# Side-chain changes in a nanobody modelled against a bacterial glycosyltransferase 2-like domain

The starting design was a 114-residue nanobody (VHH) placed against the strands, helices and loops of a bacterial glycosyltransferase 2-like domain-containing protein. All structures and binding effects described here were predicted by computation, and none is an experimental result.

Target sequence: MKDKISIITANYNGLKYLEPLFNSLKNQTYQNFEIIFVDNNSSDGSVQFVEKKYPEIKVVQNKTNLGFAGGNNSALPYCDGEYVALINNDMVADPRWLEEMHNALIREKAAVVGAKILFYKPFVFLRFETNIFNP

Starting nanobody: QVQLVESGGGLVQVGGSLRLSCVVSGSLSDNSYMGWYRQAPGKRREMVADISYKGKTNYAGSVKGRFTISRDNAKKTSYLQMNNVKPEDTGVYYCRLVDGAAYWGQGTQVTVSS

Predicted complex (target, then binder):
């Protein structure tokens, strides 16, 4: 069985971005993943939309806006994967995004791999895991 | 201090039924997930089932239709009803709580005999 990847996306009033994002994640060539959606106290119906349309997604509702770093950190306990991948809610992932990142982690024996999408201003953002060996 | 107390493990015949319980000390938030994981000898720990505070359930494919997870939020308890058990269901079953942090029980042995 392939390693499981936990995908975290933090959201604050980003309802319009969610369907394109989640559709791109469902189209990944690497399929052994789960999604944790962290809502930073949105008022635009984001949580209701995700709960209704994507019942398989884990939802974490923060009581205040913790920012993207705080939001992503609040999701870590809910992750079941061997690896964590972060993606901003306003991005559309390339179909091979997870596969290429997982291959890079294995090839480089690295704890952290990042990707940057420069042409559209969205950033793919990885949260560091603490399994880095050394010093 | 959050503690998880498991009960209900033991010996069960193939095709039989068993109910596991896990009681949580402390409060539970709307973000809590309660679940059950298992580990057979020589295998990785795997998810069996989990349930959100609002009652949304997820099951491993190998147990779907045979096992039912439920929770009683007032009693801070999750239940795993295991029906039509098979030899491959043998293993140590761990209760898990995620509520801002992840917590594990000590595990309870389930042994399916023919």
């Amino acid at each position: 069985m392939k390693d499981k990847i936990s995908i975290i996306t933090a959201n604050y009033n980003g309802l319009k971005y969610l369907e394109p994002l989640f559709n791109s994640l469902k189209n990944q060539t690497y399929q052994n993943f789960e999604i944790i959606f962290v809502d930073n106290n949105s008022s635009d119906g984001s949580v209701q939309f995700v709960e209704k349309k994507y019942p398989e997604i884990k939802v974490v509702q923060n009581k205040t806006n913790l920012g993207f770093a705080g939001g992503n950190n609040s999701a870590l306990p809910y992750c079941d994967g061997e690896y964590v991948a972060l993606i901003n809610n306003d991005m559309v992932a390339d179909p091979r995004w997870l596969e290429e990142m997982h291959n890079a982690l294995i090839r480089e024996k690295a704890a952290v791999v990042g990707a940057k999408i420069l042409f559209y201003k969205p950033f793919v953002f990885l949260r560091f895991e603490t399994n880095i060996f050394n010093p | 201090q959050v503690q998880l107390v498991e009960s209900g493990g033991g010996l069960v015949q193939v095709g039989g039924s068993l109910r596991l319980s896990c009681v949580v000390s402390g409060s539970l938030s709307d973000n809590s997930y309660m679940g059950w994981y298992r580990q057979a000898p020589g295998k990785r720990r795997e998810m069996v089932a989990d349930i959100s505070y609002k009652g949304k359930t997820n099951y491993a494919g190998s147990v779907k239709g045979r096992f039912t997870i439920s929770r009683d939020n007032a009693k801070k308890t999750s239940y795993l009803q295991m029906n039509n058990v098979k030899p491959e269901d043998t293993g140590v079953y761990y209760c898990r709580l995620v509520d801002g942090a992840a917590y594990w029980g000590q595990g309870t042995q389930v042994t399916v005999s023919s």

Residues are numbered sequentially along each chain, not by an antibody scheme. From CDR1, binder Asn31 and Tyr33 lay against the target strand running from Lys58 to Gln61 and also reached helical Tyr78. From CDR2, Lys54 paired with target Glu51 and Lys56 met the loop around Pro55, while Asp50 sat near the like-charged target Asp80. In CDR3, Val98 covered target Pro77 and Tyr78, the Gly100 backbone hydrogen-bonded to Tyr78, and Arg96 paired with Asp80. Framework residues Tyr37 and Arg44 engaged target Asp80 and Glu82, respectively.

Each round altered the best design so far, termed the current lead, and was compared with it. All changes were in the binder.

## Round 1: p.Ala101Tyr

Ala101 in CDR3 only grazed target Pro77. With tyrosine there, the design ranked about the same, and the starting design remained the current lead. The ring also just brushed Pro77, suggesting that this position lay too near the rim for extra bulk to be useful.

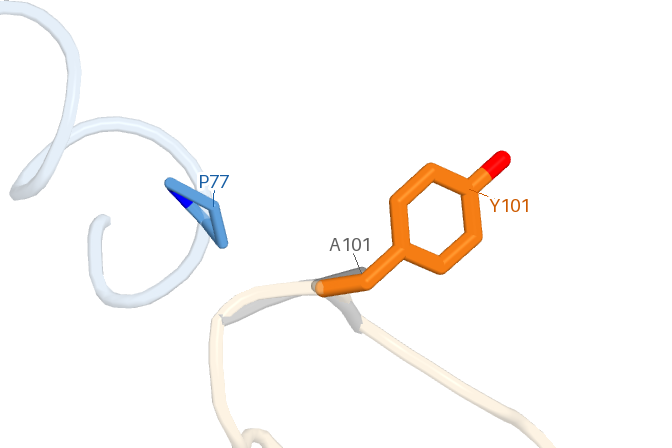
The p.Ala101Tyr change beside target Pro77, with the old side chain gray, the new one orange and target residues blue. Here and below, any dashes link polar atoms that lie close in one sampled model; a bond that most other predictions lack is treated as absent in the text.

## Round 2: p.Tyr33Arg, p.Lys54Ser and p.Gly100Ile

Tyr33 had rested against target Lys58 and Tyr78, Lys54 had formed a salt bridge with Glu51, and the Gly100 backbone had bonded to Tyr78. The variant came out far behind in the prediction and was discarded. It could not be placed reliably on the target, so its contacts were unknown. Three contacting residues had changed at once, and none could be blamed individually.

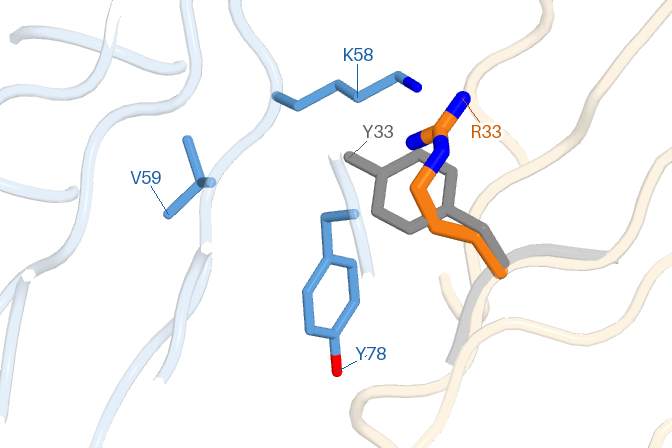
The p.Tyr33Arg change, superimposed on the earlier design's pose, with target Lys58, Val59 and Tyr78.

## Round 3: p.Lys56His

Lys56 in CDR2 lay against target Pro55 and hydrogen-bonded to the backbone of Pro55 and Ile57. The modelled interface improved with histidine, and this variant became the current lead.

His56 made only light contact with Glu51 and Pro55, which did not explain the gain. Elsewhere in the new lead, binder Tyr33 showed a hydrogen bond to the target Val59 backbone, and binder Asp50 a salt bridge with Lys58. The shorter side chain may have let the nanobody settle a little differently.

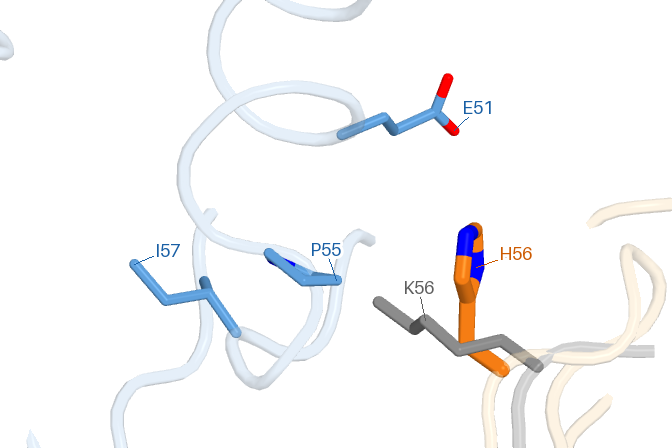
The p.Lys56His change with target Glu51, Pro55 and Ile57.

## Round 4: p.Tyr33Met and p.Val98Glu

Tyr33 contacted target Lys58, Val59 and Tyr78, while Val98 covered Pro77 and Tyr78. The double variant ranked far worse and was dropped. No dependable binding orientation emerged. Methionine lacked the ring and hydroxyl of tyrosine, and glutamate brought charge to a largely nonpolar patch, so either or both could have been responsible.

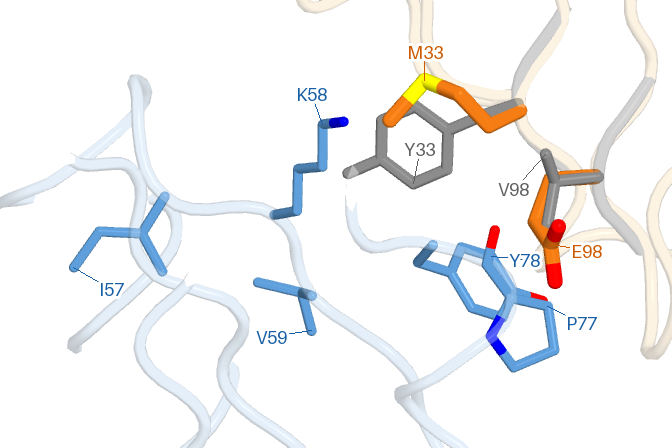
The p.Tyr33Met and p.Val98Glu changes, superimposed on the earlier design's pose, with target Ile57, Lys58, Val59, Pro77 and Tyr78.

## Round 5: p.Asn31Thr, p.Tyr33Leu and p.Arg96Lys

Asn31 sat against target Val60, bonded to the Gln61 backbone, and used its own backbone to bond to Tyr78. Tyr33 spanned Lys58, Val59 and Tyr78, and Arg96 paired with Asp80. The modelled interface deteriorated, and the current lead was kept.

Thr31 merely skimmed Gln61, Lys63 and Tyr78, and Leu33 retained only Tyr78. Lys96 kept the salt bridge and added a bond to the Pro77 backbone. Binder Arg44 gained contact with Glu82, while Gly100 lost its bond to Tyr78. The weakened CDR1 contacts were a plausible cause, although no change was isolated.

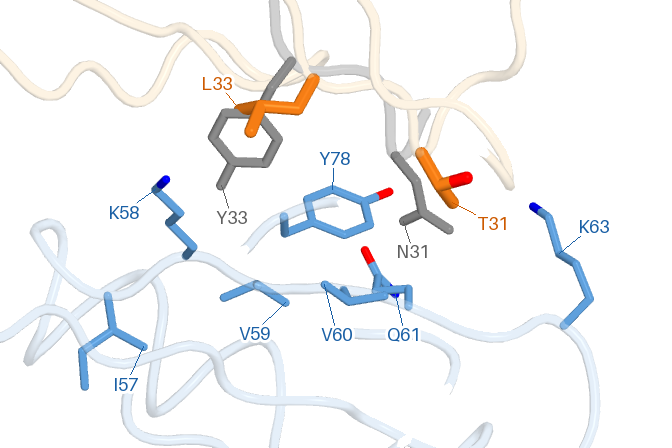
The p.Asn31Thr and p.Tyr33Leu changes with target Ile57 through Gln61, Lys63 and Tyr78.

## Round 6: p.Tyr33Trp

Here a larger aromatic residue alone replaced Tyr33, with its contacts to target Lys58 and Tyr78 and its bond to the Val59 backbone. The design came out behind in the prediction and was not retained. Tryptophan still lay against Lys58 and Tyr78 but made no bond to Val59. This suggested that the position needed the tyrosine hydroxyl as well as a ring.

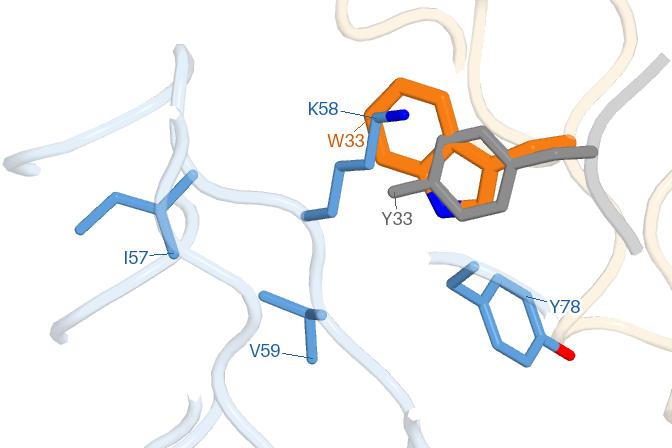
The p.Tyr33Trp change with target Ile57, Lys58, Val59 and Tyr78.

## Round 7: p.Lys54Thr

Lys54 in CDR2 lay alongside target Glu51, a helix residue, and formed a salt bridge with it. Threonine left the ranking essentially unchanged, so the current lead stood. Thr54 had no persistent contact with the target. The salt bridge therefore seemed to contribute little, as is common for ion pairs exposed to water.

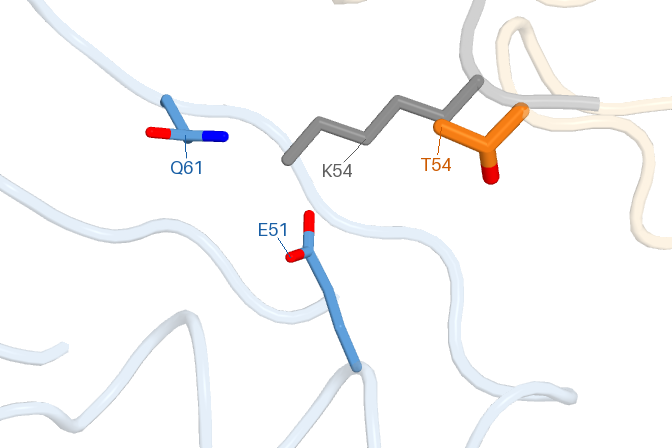
The p.Lys54Thr change with target Glu51 and Gln61.

## Round 8: p.Asn31Leu and p.Asp50Gln

Asn31 touched target Val60 and was hydrogen-bonded to Gln61 and Tyr78, and Asp50 paired with Lys58. The modelled interface deteriorated sharply, and both changes were rejected. Leu31 rested against Gln61 without either hydrogen bond, and Gln50 hardly reached Lys58. Two polar links to the same target strand had gone together, which probably accounted for the loss, though their shares could not be separated.

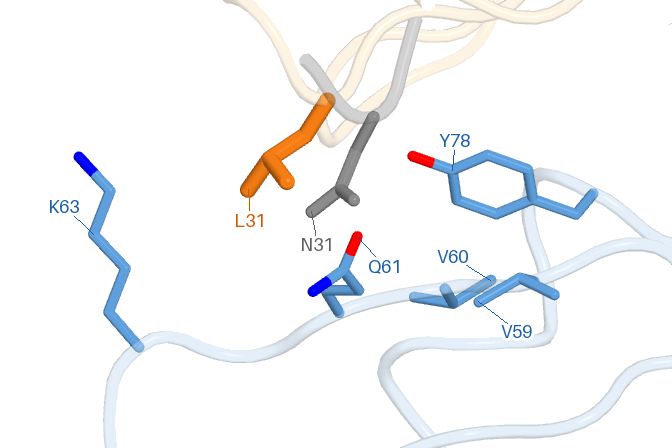
The p.Asn31Leu change with target Val59, Val60, Gln61, Lys63 and Tyr78.

## Round 9: p.Asp50Gln, p.Asp99Thr and p.Gly100Ala

Asp50 held its salt bridge with target Lys58. In CDR3, Asp99 lightly touched Tyr78, to which the Gly100 backbone was bonded. This combination ranked worse and was set aside.

Gln50 again made only marginal contact with Lys58. The backbone bond to Tyr78 now came from Thr99, while Ala100 just brushed Pro77. Giving up the salt bridge with little in return may have been costly, as may the rearrangement of CDR3 contacts.

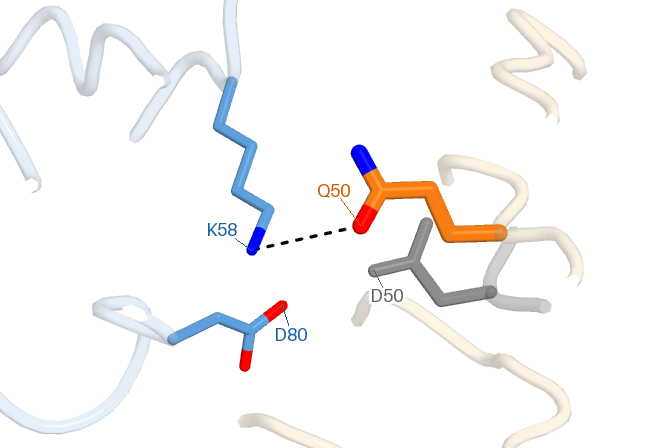
The p.Asp50Gln change with target Lys58 and Asp80.

## Round 10: p.Lys54Ser and p.His56Lys

Lys54 paired with target Glu51, and His56 lightly touched Glu51 and Pro55. The variant came out behind in the prediction, leaving the current lead in place. Ser54 made no lasting contact, and Lys56 lay against Pro55 without its original backbone bonds. Since threonine at 54 had been neutral and histidine had outranked lysine at 56, the reversion at 56 was the likelier cause.

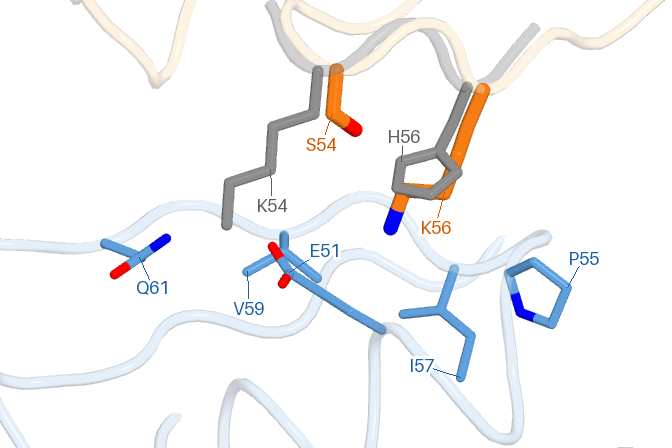
The p.His56Lys and p.Lys54Ser changes with target Glu51, Pro55, Ile57, Val59 and Gln61.

## Round 11: p.Tyr33Lys and p.Ala102Gly

Tyr33 bridged the target strand and Tyr78, whereas Ala102 in CDR3 only grazed Pro77. The pair ranked far worse and was not carried forward. The prediction gave no trustworthy placement for the nanobody. Exchanging the ring for a positive charge next to target Lys58 was the more obvious suspect, but added flexibility from glycine could not be excluded.

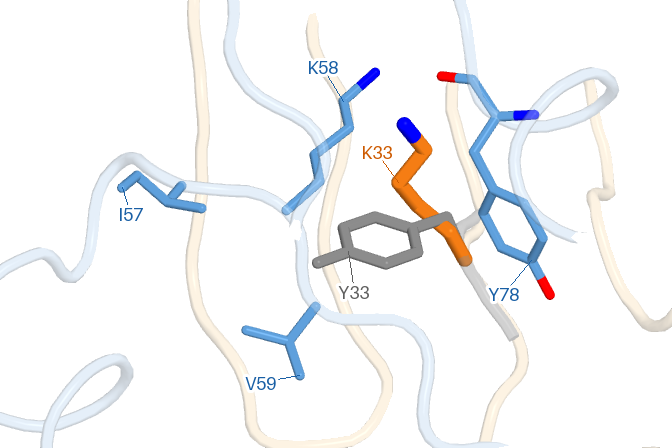
The p.Tyr33Lys change, superimposed on the earlier design's pose, with target Ile57, Lys58, Val59 and Tyr78.

## Round 12: p.Tyr33Glu

This single change put a negative charge where Tyr33 met target Lys58, Val59 and Tyr78. The design came out far behind in the prediction and was discarded. Its position on the target was too uncertain to assign contacts. Although glutamate could in principle pair with Lys58, charge complementarity apparently could not replace the shape and hydrogen bonding of tyrosine.

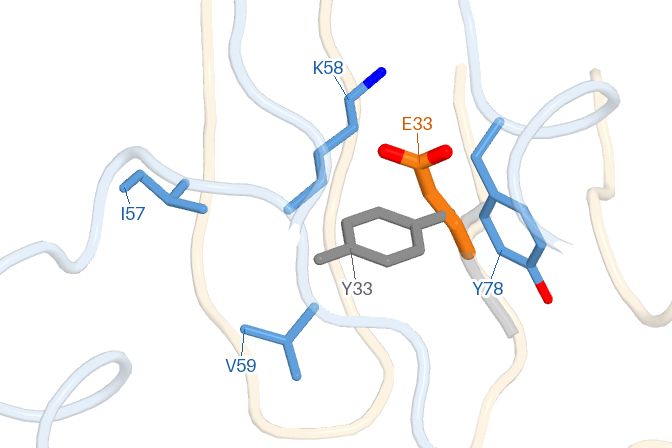
The p.Tyr33Glu change, superimposed on the earlier design's pose, with target Ile57, Lys58, Val59 and Tyr78.

## Round 13: p.Asp50Tyr

Asp50 in CDR2 formed a salt bridge with target Lys58 and, in the starting design, had been close to Asp80. With tyrosine the design ranked better and became the current lead.

Tyr50 lay against Lys58, whose long aliphatic stem offers a good surface for an aromatic ring. The change also removed a negative charge from the vicinity of Asp80. Glutamine had removed that charge too, but it scarcely contacted Lys58 and had appeared only in combinations that ranked worse. The ring contact was thus probably an important part of the gain.

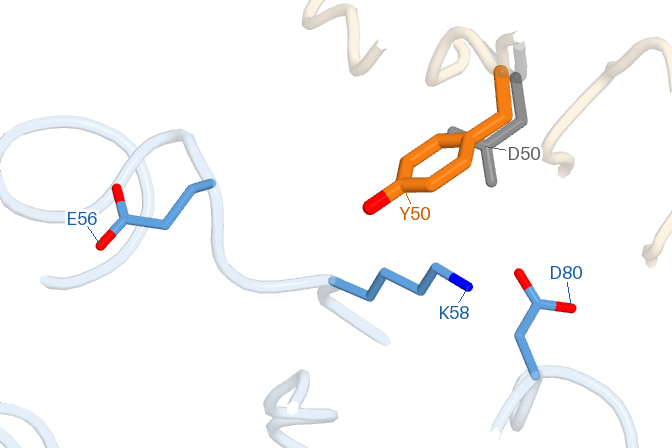
The p.Asp50Tyr change with target Glu56, Lys58 and Asp80.

## Round 14: p.Ser29Thr and p.Ala101Glu

Ser29 in CDR1 had no consistent target contact, and Ala101 just reached Pro77. The modelled interface improved, and both changes passed into the current lead. Thr29 still stayed clear of the target and Glu101 still only brushed Pro77, so the contacts offered no explanation and neither change could be credited alone.

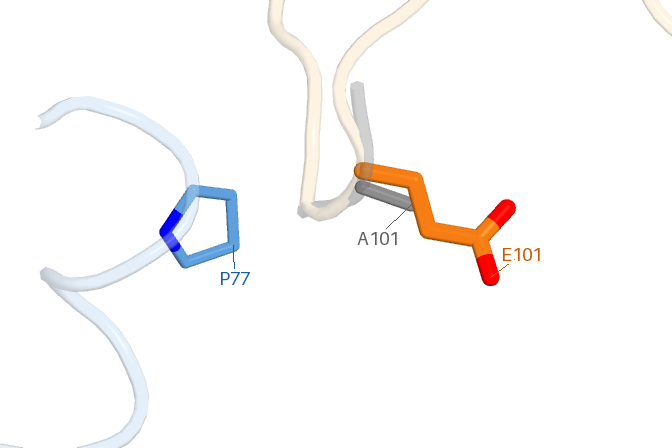
The p.Ala101Glu change beside target Pro77.

## Round 15: p.Asp30Glu

Asp30 in CDR1 made no regular contact with the target. Lengthening it to glutamate left the design about level in the prediction, and the change was not adopted. Glu30 made glancing contact with target Gln61, apparently too little to matter.

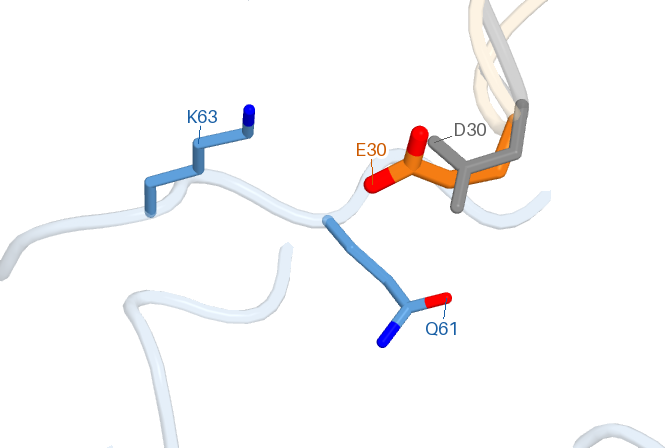
The p.Asp30Glu change with target Gln61 and Lys63.

## Round 16: p.Tyr50Asp and p.Glu101Lys

In the current lead, Tyr50 rested on target Lys58 and also hydrogen-bonded to the Glu56 backbone, while Glu101 grazed Pro77. The variant ranked worse, and the lead was unchanged.

Asp50 regained the salt bridge with Lys58 but sat close to the like-charged Asp80, and Lys101 remained marginal at Pro77. The result agreed with the preference for tyrosine in round 13, although the charge reversal at 101 may have contributed.

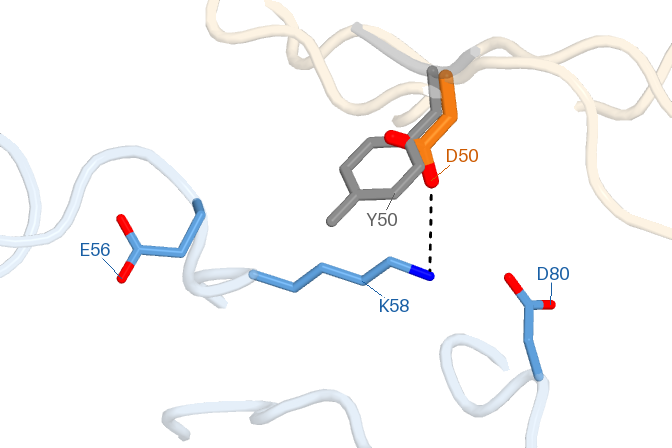
The p.Tyr50Asp change with target Glu56, Lys58 and Asp80.

## Round 17: p.Tyr33Pro

Proline replaced Tyr33, which still lay against target Lys58 and Tyr78 and bonded to the Val59 backbone. The modelled interface deteriorated greatly, and the variant was dropped. No credible arrangement of the complex was obtained. Proline offered neither an aromatic ring nor a hydroxyl, and it may also have distorted the CDR1 backbone.

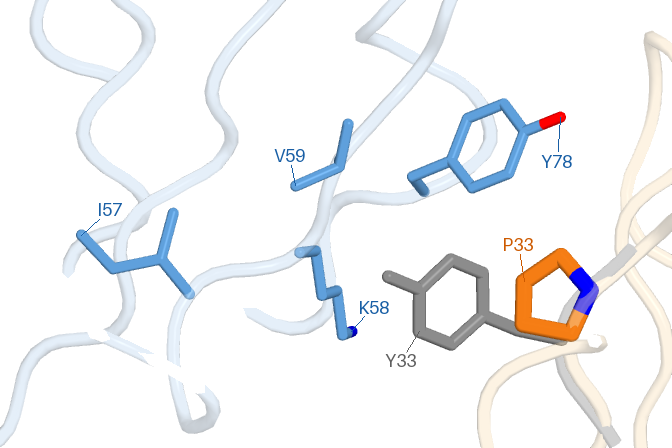
The p.Tyr33Pro change, superimposed on the earlier design's pose, with target Ile57, Lys58, Val59 and Tyr78.

## Round 18: p.Lys54Arg, p.Thr57Ala and p.Arg96Lys

Lys54 paired with target Glu51, and binder Thr57 in CDR2 had no stable contact. Arg96 paired with Asp80 and bonded to the Pro77 backbone. The triple variant came out ahead in the prediction and became the current lead.

Arg54 and Lys96 preserved their salt bridges, the bond to Pro77 disappeared, and Ala57 remained off the target. These contacts did not account for the gain, and no single change was isolated. Lys96 was at least tolerated, which pointed further toward the CDR1 changes as the problem in round 5.

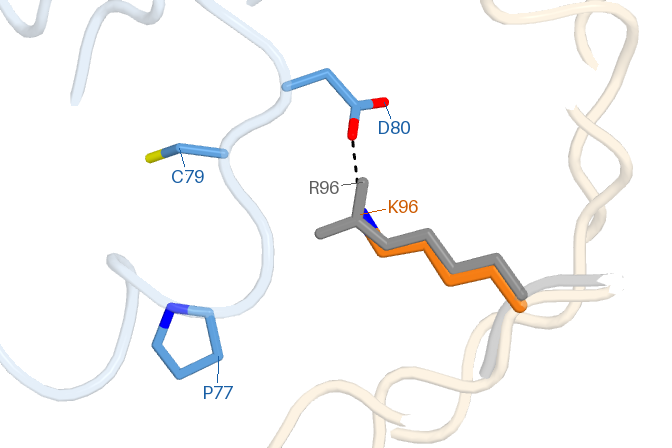
The p.Arg96Lys change with target Pro77, Cys79 and Asp80.

## Final design and the target's preferences

The round 18 variant was the best overall, ranking far better than the start, with a confidently predicted interface. It carried p.Ser29Thr, p.Asp50Tyr, p.Lys54Arg, p.Lys56His, p.Thr57Ala, p.Arg96Lys and p.Ala101Glu.

Final nanobody: QVQLVESGGGLVQVGGSLRLSCVVSGSLTDNSYMGWYRQAPGKRREMVAYISYRGHANYAGSVKGRFTISRDNAKKTSYLQMNNVKPEDTGVYYCKLVDGEAYWGQGTQVTVSS

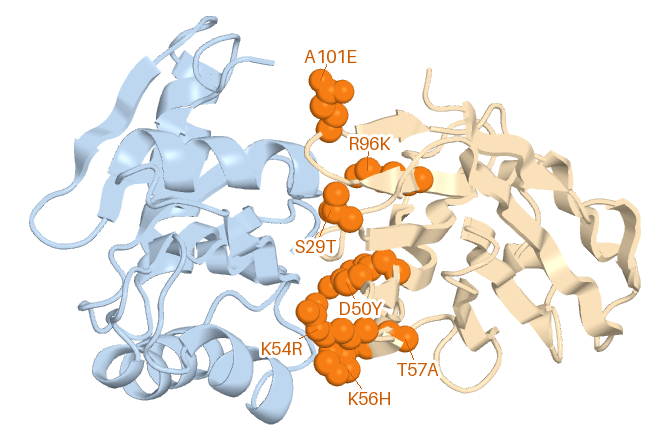
The whole final complex, with the target pale blue, the binder pale orange and side chains that differ from the start as orange spheres.

The predictions favored a binder that gripped the target's Lys58–Gln61 strand together with Pro77 and Tyr78. Binder position 33 called for tyrosine, whose ring met Lys58 and Tyr78 and which bonded to the Val59 backbone; every variant lacking it ranked worse. A second tyrosine at 50, against Lys58 and bonded to the Glu56 backbone, was preferred over aspartate, and histidine at 56, beside Pro55, over lysine. Hydrogen-bonding Asn31, nonpolar Val98 and backbone-bonded Gly100 also seemed worth keeping, though they were changed only in combinations.

Around this core, the best models met the target's acidic residues with basic or polar side chains: binder Lys96 and Tyr37 at Asp80, Arg44 at Asp3 and Glu82, and Arg54 at Glu51, although the salt bridge from 54 appeared dispensable. Single changes at rim positions 30 and 101 made little difference. The predictions argued against replacing Tyr33, especially with a charged residue or proline, against an acid at 50 near target Asp80, and against giving up hydrogen bonds to the backbone of the target strand.